# Mutating a nanobody against a DnaB-like helicase N-terminal domain protein

The target is the DnaB-like helicase N-terminal domain protein of Orientia tsutsugamushi.

Target sequence: MEKDLAKIAPSNIQAEQMILGAILINNRALYNINEFLLPEHFYEPLHGKIYKSINLIISKGISATVISLKKYARQ

Starting nanobody, numbered sequentially along the chain: QVQLQESGGGLVQAGGSLRLSCAASGSIVSKSWATWYRQAPGKQREWVATMQRNGGTYYASSVEGRFTLSRDNAKNTVYLQMNSLKPEDTAVYYCNLGNKSDNYWGQGTQVTVSS

Folding the sequences together gives this model.
């Protein structure tokens, strides 16, 4: 129980944000990241939902950007 | 050098089923995202479904629940099972295999759904 508190540290949230940002900067990075990372691996559930939306957008052949994420992630 | 060949298209009555195949000439299916697109005459090409390399699948809302992606890595083939077909599903269906470096396209297979 207490051994898991250090793994909840803010650095996990920041690392998750950096991963999502990197994919939005370079969508082709998702081809490598997708091999290891699933939406349920995110500590912050919202980050997992955003990741799933990015996967959907890129799967459609659309560039994942902040704009397209807002447009298509509402589905 | 890698070539993709779609097959399994044809004429079917509404409510019927077809299974499309996308066969690759090289061992690339396990390394790629597989995507189906379709294009009806006079319309823009429409995304249908994608299977990511990890096996995750995503579907256009117009086909979700009716179409199912699968693959057979040993046969280097991706399948699109299409059930409960509707006239608006009429189109040429294209297979795409993509990875970080490459994109491969097939020539398309015609699907025609009569009312």

All structures and outcomes here are computed with a structural model, so they are plausible predictions that no measurement has confirmed.

## Round 1: Tyr58Arg/Lys100Arg

The binder's Tyr58, in CDR2, rests against target Asn55 and Leu56, while Lys100, in CDR3, hydrogen-bonds through its backbone to target Arg28. Changing both to arginine is predicted to be harmful, so the starting design remains the baseline.

The variant cannot be placed reliably on the target. One plausible cost is the loss of an aromatic ring that covers a nonpolar leucine.

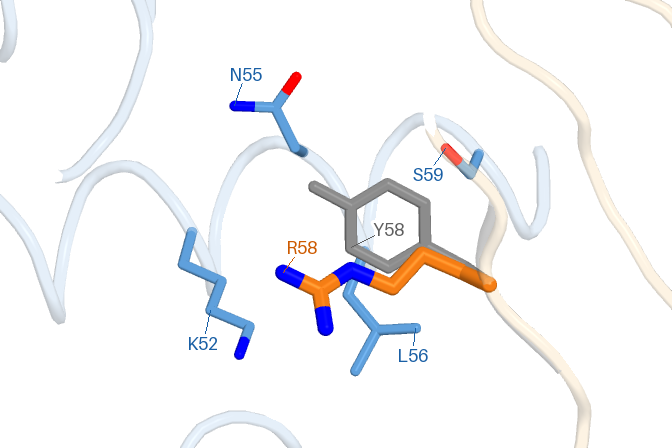
Tyr58Arg is overlaid on the baseline pose near target Asn55 and Leu56, with the old side chain gray, the new one orange and target residues blue. Throughout, dashed lines are the polar contacts of just the one model drawn; the text counts only contacts that most of the models share.

## Round 2: Trp33Pro/Thr50Ser/Tyr58Met

Trp33, in CDR1, lies against target Leu30, Tyr31, Asn34, Ile58 and Ser59. Thr50, in CDR2, touches target Ser59 and hydrogen-bonds to its backbone, and Tyr58 covers target Asn55 and Leu56. The triple mutant ranks lower.

No dependable pose emerges. Proline probably cannot fill the space left by tryptophan's broad ring, but all three side chains shrink, so the blame cannot be divided.

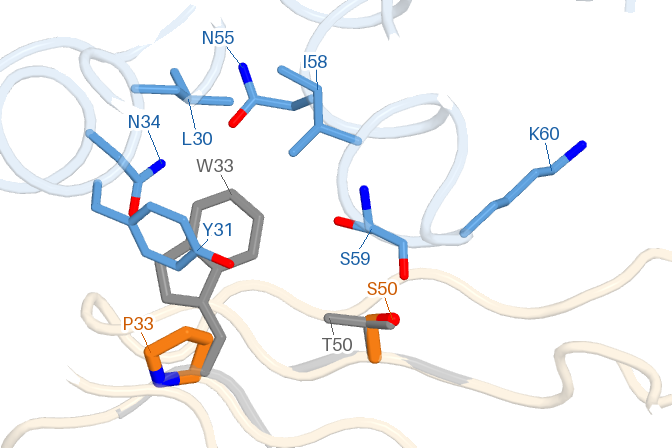
Trp33Pro/Thr50Ser is overlaid on the baseline pose beside target Tyr31, Asn34, Ile58 and Ser59.

## Round 3: Asn54Ser/Ser101Gly

Asn54, in CDR2, contacts target Asn34 and hydrogen-bonds to its backbone, whereas Ser101, in CDR3, only grazes target Arg28. The calculation disfavors this pair.

The new contacts are uncertain. Serine may be too short to reach the same backbone, or glycine may loosen CDR3.

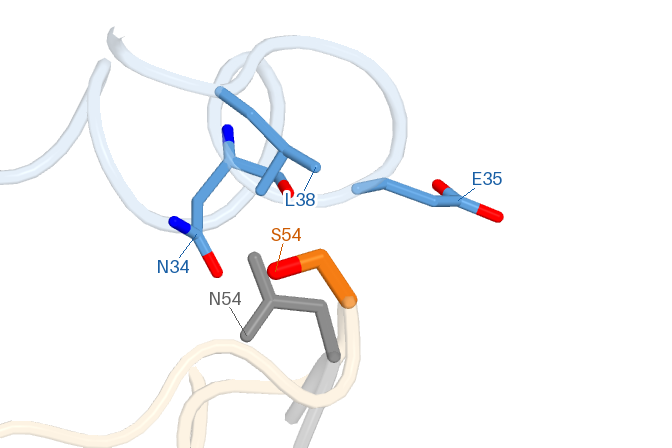
Asn54Ser is shown with target Asn34, Glu35 and Leu38.

## Round 4: Ser101Asp/Asp102Asn

Both CDR3 residues make only glancing contact with target Arg28. Mutating them is predicted to be harmless, and the baseline stays as it is.

The replacements touch that arginine just as lightly. Moving a negative charge one position along the loop probably matters little when neither position engages the target closely.

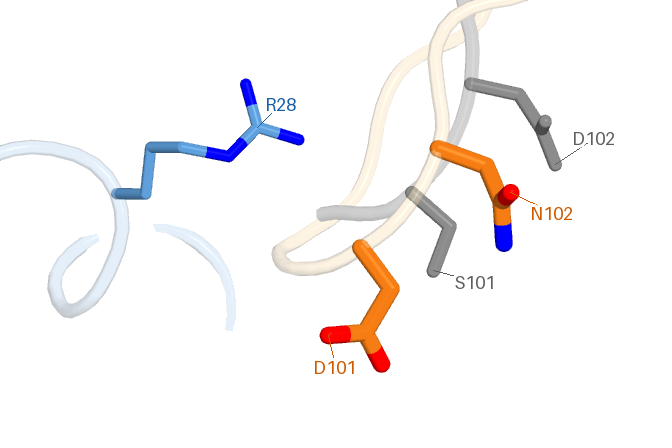
Ser101Asp/Asp102Asn appears beside target Arg28.

## Round 5: Thr50Val/Lys100Trp

Thr50 hydrogen-bonds to the backbone of target Ser59, and the backbone of Lys100 bonds to target Arg28. The combination is computed to be unfavorable.

The model finds no convincing placement. Valine has threonine's shape without its hydroxyl, and tryptophan adds rigid bulk, so either a missing bond or crowding could be responsible.

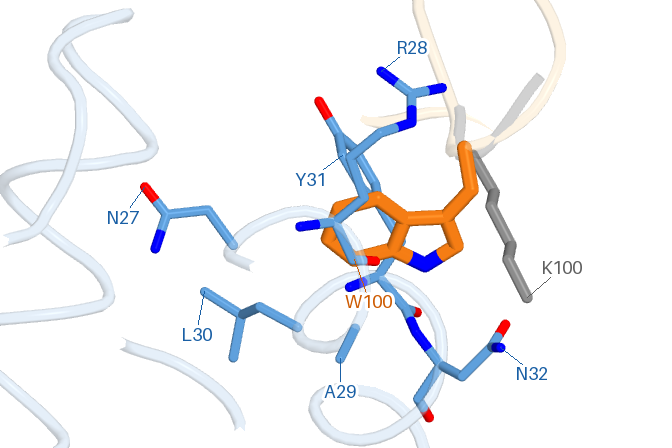
Lys100Trp is overlaid on the baseline pose near target Arg28, Tyr31 and Asn32.

## Round 6: Lys100Glu/Ser101Asn

This pair reverses the charge of Lys100, whose backbone bonds to target Arg28, and enlarges Ser101, which brushes the same residue. It ranks about level with the baseline and is not kept.

Glu100 retains the backbone bond and adds contact with target Tyr31. A main-chain bond needs no particular side-chain charge, which may explain the tolerance.

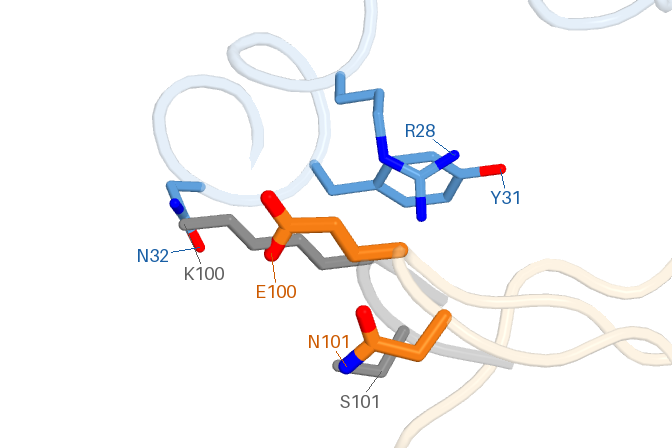
Lys100Glu/Ser101Asn is shown with target Arg28, Tyr31 and Asn32.

## Round 7: Gln52Gly/Asn54Gly

Gln52, in CDR2, touches and hydrogen-bonds to target Asn34 and Asn55, while Asn54 bonds to the backbone of target Asn34. Reducing both to glycine is predicted to be harmful.

The pose is unresolved. Amides can both donate and accept hydrogen bonds, making them good partners for asparagines. Removing two likely dismantles that network and makes the loop floppier.

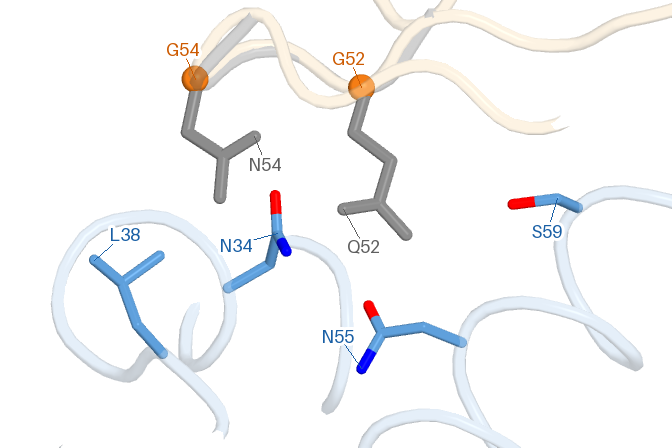
Gln52Gly/Asn54Gly is overlaid on the baseline pose near target Asn34 and Asn55.

## Round 8: Ser101Asp/Asn103Gln

Ser101 skims target Arg28, and Asn103, further along CDR3, has no lasting contact. The calculation is indifferent to these mutations, so the baseline stands.

Asp101 still only skims the arginine, Gln103 just reaches target Tyr31, and the binder's Trp47 loses contact with target Leu56. These contacts appear to be peripheral.

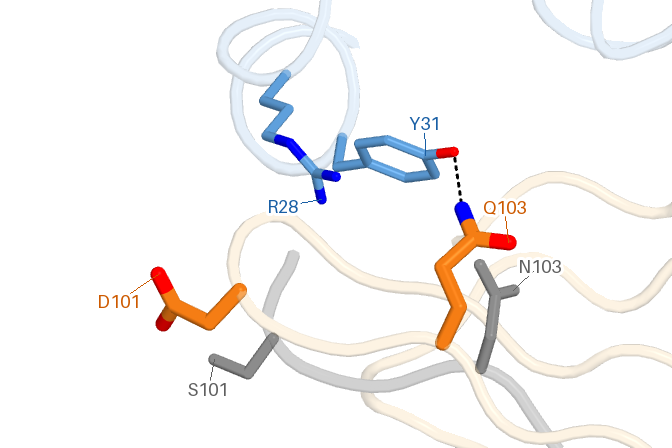
Ser101Asp/Asn103Gln appears with target Arg28 and Tyr31.

## Round 9: Arg53Tyr/Asn99Tyr

Arg53, in CDR2, forms a salt bridge with target Glu35, and Asn99, in CDR3, bonds through its backbone to target Arg28. With tyrosine at both positions, the design ranks lower.

There is no trustworthy pose to inspect. The lost charge pair is one candidate cause, but difficulty accommodating either ring is also plausible.

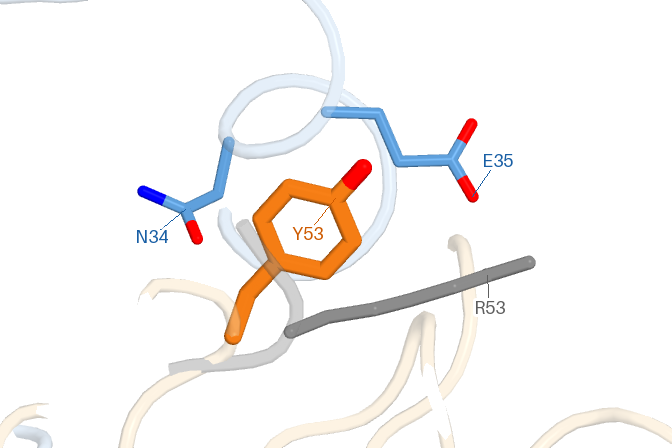
Arg53Tyr is shown beside target Asn34 and Glu35.

## Round 10: Arg53Thr/Gly56Asn/Lys100Gln

Arg53 pairs with target Glu35, Gly56 in CDR2 has no stable partner, and Lys100 makes its backbone bond to target Arg28. Together the mutations are predicted to be helpful, and all three enter the baseline.

Gln100 keeps the backbone bond, settles against target Arg28 and adds a hydrogen bond to target Asn32. Thr53 and Asn56 merely brush target Asn34 and Leu38, respectively, and Trp47 loses contact with target Leu56. The salt bridge is evidently dispensable here. Glutamine's contacts may explain the gain, though no variant isolates them.

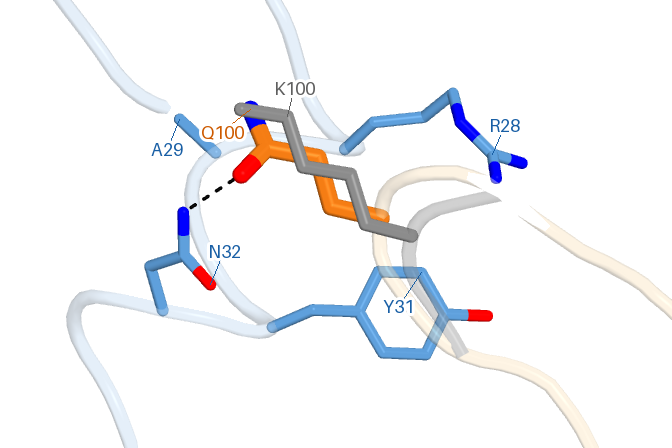
Lys100Gln is shown with target Arg28, Tyr31 and Asn32.

## Round 11: Ser101Asn/Asn103Glu

Ser101 lightly touches target Arg28, while Asn103 has no consistent contact. The change is computed to be neutral and is not carried forward.

Both new residues only graze that arginine. Placing an acid near a positive charge seems to achieve little without a close pairing.

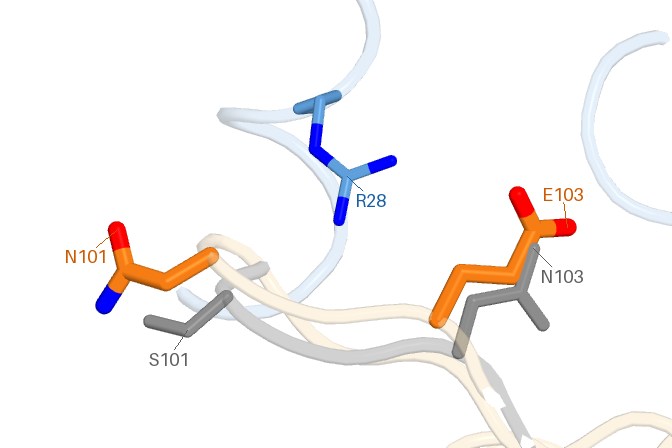
Ser101Asn/Asn103Glu appears beside target Arg28.

## Round 12: Thr50Val/Gln100Glu

Thr50 bonds to the backbone of target Ser59, and Gln100 bonds to target Arg28 and Asn32. These substitutions nearly preserve shape, but the calculation disfavors them.

Val50 still touches target Ser59 but loses the hydrogen bond, whereas Glu100 keeps its bonds to both partners. This points to the missing hydroxyl, in agreement with round 5, although the new charge could contribute.

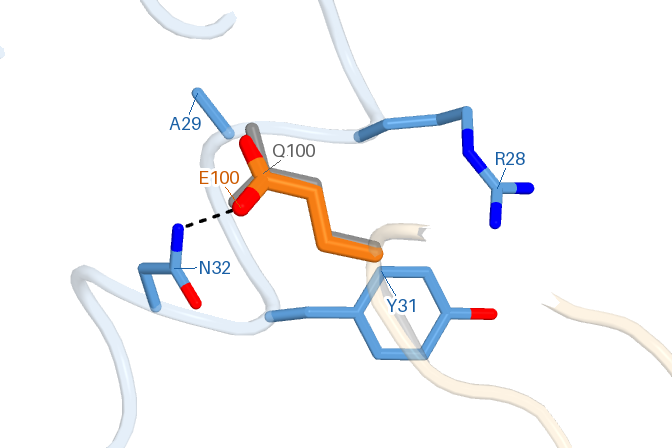
Gln100Glu is shown with target Arg28, Tyr31 and Asn32.

## Round 13: Ile28Ser/Gly98Pro

The binder's Ile28, in CDR1, makes no lasting contact, and Gly98, in CDR3, scarcely reaches target Tyr31. The variant ranks higher and becomes the baseline.

Pro98 now lies against that tyrosine, while Ser28 stays out of contact. Target Asn34 gains a hydrogen bond with the binder's Trp33 and loses one with its Asn54. Proline plausibly offers the aromatic ring a nonpolar surface and stiffens the loop, but an indirect effect of Ser28 remains possible.

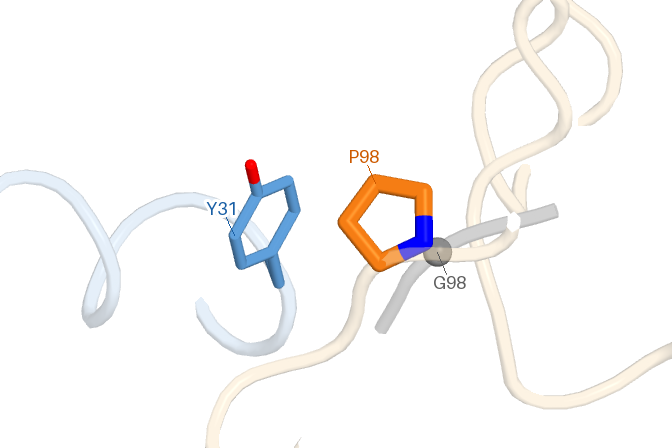
Gly98Pro appears next to target Tyr31.

## Round 14: Thr57Ile/Ser101Asn

Thr57, in CDR2, has no regular target partner, and Ser101 sits at the fringe of target Arg28. The pair is predicted to be harmless, leaving the baseline unchanged.

Ile57 finds no partner either, and Asn101 remains marginal, so the interface probably changes little.

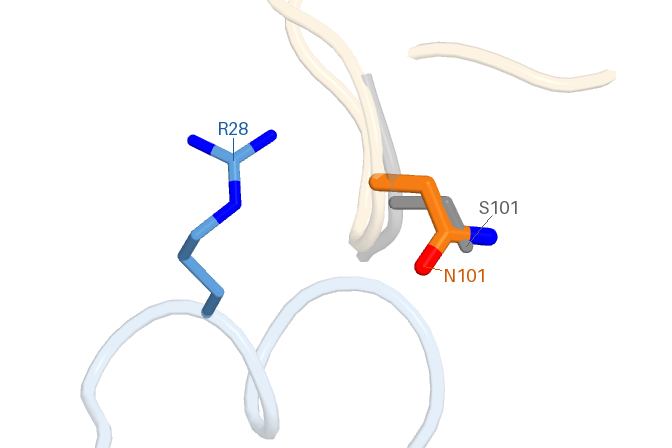
Ser101Asn is shown near target Arg28.

## Round 15: Thr50Ile/Asn56Asp

Thr50 holds the backbone of target Ser59, while Asn56 has no persistent contact in this baseline. The result is computed to be strongly unfavorable.

The binder has no reliable placement. Isoleucine removes the hydroxyl and adds bulk close to the target backbone, a likely cause, though the aspartate's effect cannot be separated.

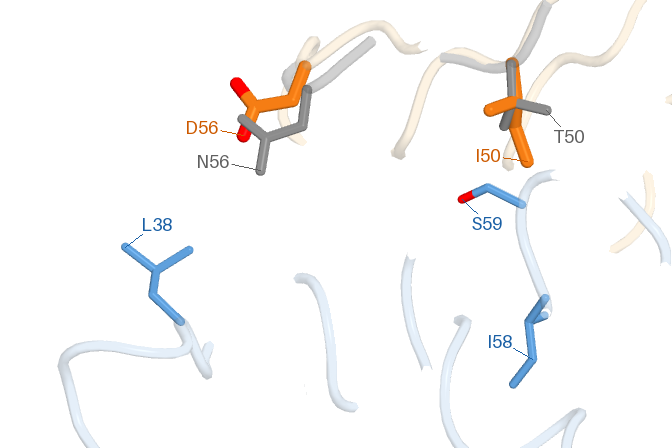
Thr50Ile/Asn56Asp is overlaid on the baseline pose with target Leu38, Ile58 and Ser59.

## Round 16: Gln100Asp/Asn103Pro

Gln100 bonds to target Arg28 through its backbone and both touches and hydrogen-bonds to target Asn32. Asn103 now brushes target Arg28. This variant ranks far lower.

Asp100 keeps only the backbone bond, Pro103 has no steady partner, and the binder's Asn99 and Asp102 lose their backbone bonds to target Arg28. Aspartate is probably too short to reach target Asn32, and proline may distort the loop.

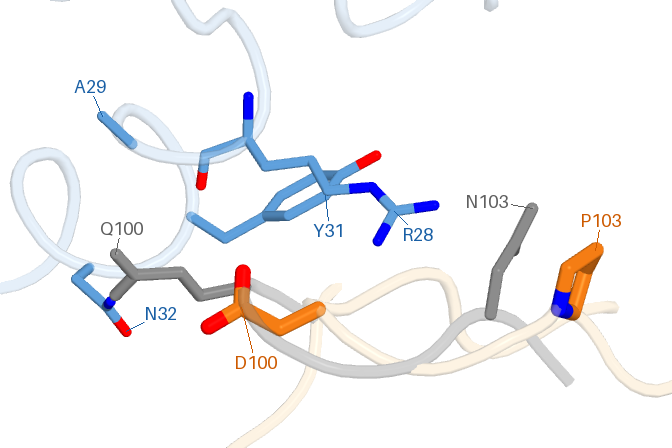
Gln100Asp/Asn103Pro appears with target Arg28, Tyr31 and Asn32.

## Round 17: Pro98Arg/Gln100Arg

Pro98 rests on target Tyr31, and Gln100 bonds to target Arg28 and Asn32. The two arginines are favored by the calculation and join the baseline.

Arg98 lies against target Tyr31, hydrogen-bonds to it, and also bonds to the backbone of target Ile58 and Ser59. Arg100 gives up target Asn32 but keeps its backbone bond and contacts target Arg28 and Tyr31. In the framework, Tyr37 gains a bond to the backbone of target Lys60, and Trp47 regains target Leu56. Meanwhile, Trp33 loses its hydrogen bond to target Asn34, Gln52 its packing there, and Tyr58 a contact with target Ser59.

Arginine's long stem and hydrogen-donating tip likely let it cover the tyrosine while reaching backbone carbonyls. Its acceptance at position 100 also suggests that Tyr58Arg is the liability in round 1, although the surrounding sequence differs.

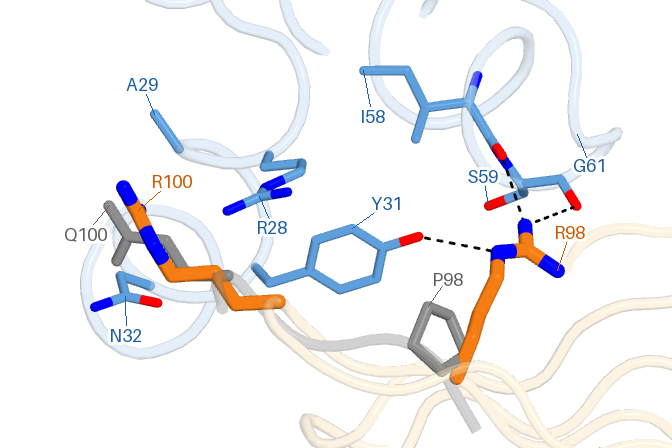
Pro98Arg/Gln100Arg is shown with target Arg28, Tyr31, Ile58 and Ser59.

## Round 18: Thr50His/Arg100Tyr

Thr50 bonds to the backbone of target Ser59, and Arg100 lies against target Arg28 and Tyr31. Introducing the two rings is predicted to be very harmful.

No credible pose results. Histidine may not fit in threonine's space, and tyrosine may lack the flexibility useful at position 100.

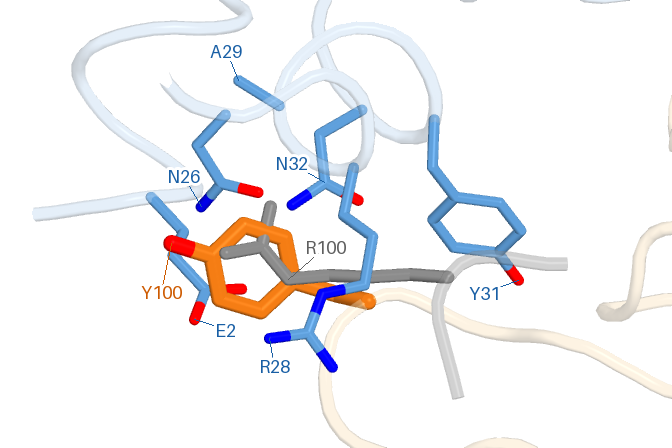
Arg100Tyr appears with target Arg28, Tyr31 and Asn32.

## The overall best design

The round 17 design ranks far higher than the start and carries Ile28Ser/Arg53Thr/Gly56Asn/Gly98Arg/Lys100Arg. Its interface is predicted with moderate confidence.

Final sequence: QVQLQESGGGLVQAGGSLRLSCAASGSSVSKSWATWYRQAPGKQREWVATMQTNGNTYYASSVEGRFTLSRDNAKNTVYLQMNSLKPEDTAVYYCNLRNRSDNYWGQGTQVTVSS

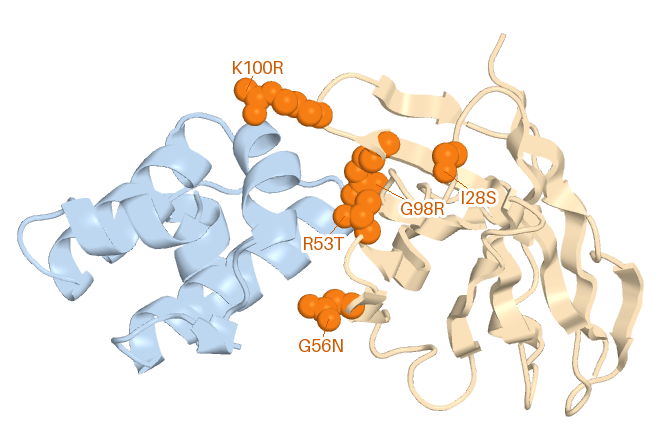
The whole final complex shows the target in pale blue and the binder in pale orange, with side chains that differ from the start as orange spheres.

## What this target wants from a binder

The predictions favor aromatic cover over the target's helices. The binder's Trp33 spans target Leu30, Tyr31, Asn34, Ile58 and Ser59, while its Trp47 and Tyr58 cover the surface around target Leu56.

They also favor hydrogen bonds to the target backbone from Ile58 to Lys60, supplied by the binder's Tyr37, Trp47, Thr50 and Arg98. Small, hydroxyl-bearing threonine appears to suit position 50, and the amides of Gln52 and Asn54 suit the patch formed by target Asn34 and Asn55. In CDR3, the calculation prefers long, flexible hydrogen-bond donors at 98 and 100, with arginines ranking highest, and a backbone that stays bonded to target Arg28.

The predictions argue against replacing Thr50, removing the CDR2 amides or the rings at 33 and 58, and putting aspartate or an aromatic residue at 100 or proline at 103. Each warning is an inference from mutations made in combination. The salt bridge to target Glu35 appears optional, and polar substitutions at binder positions 101 to 103 are expected to change little.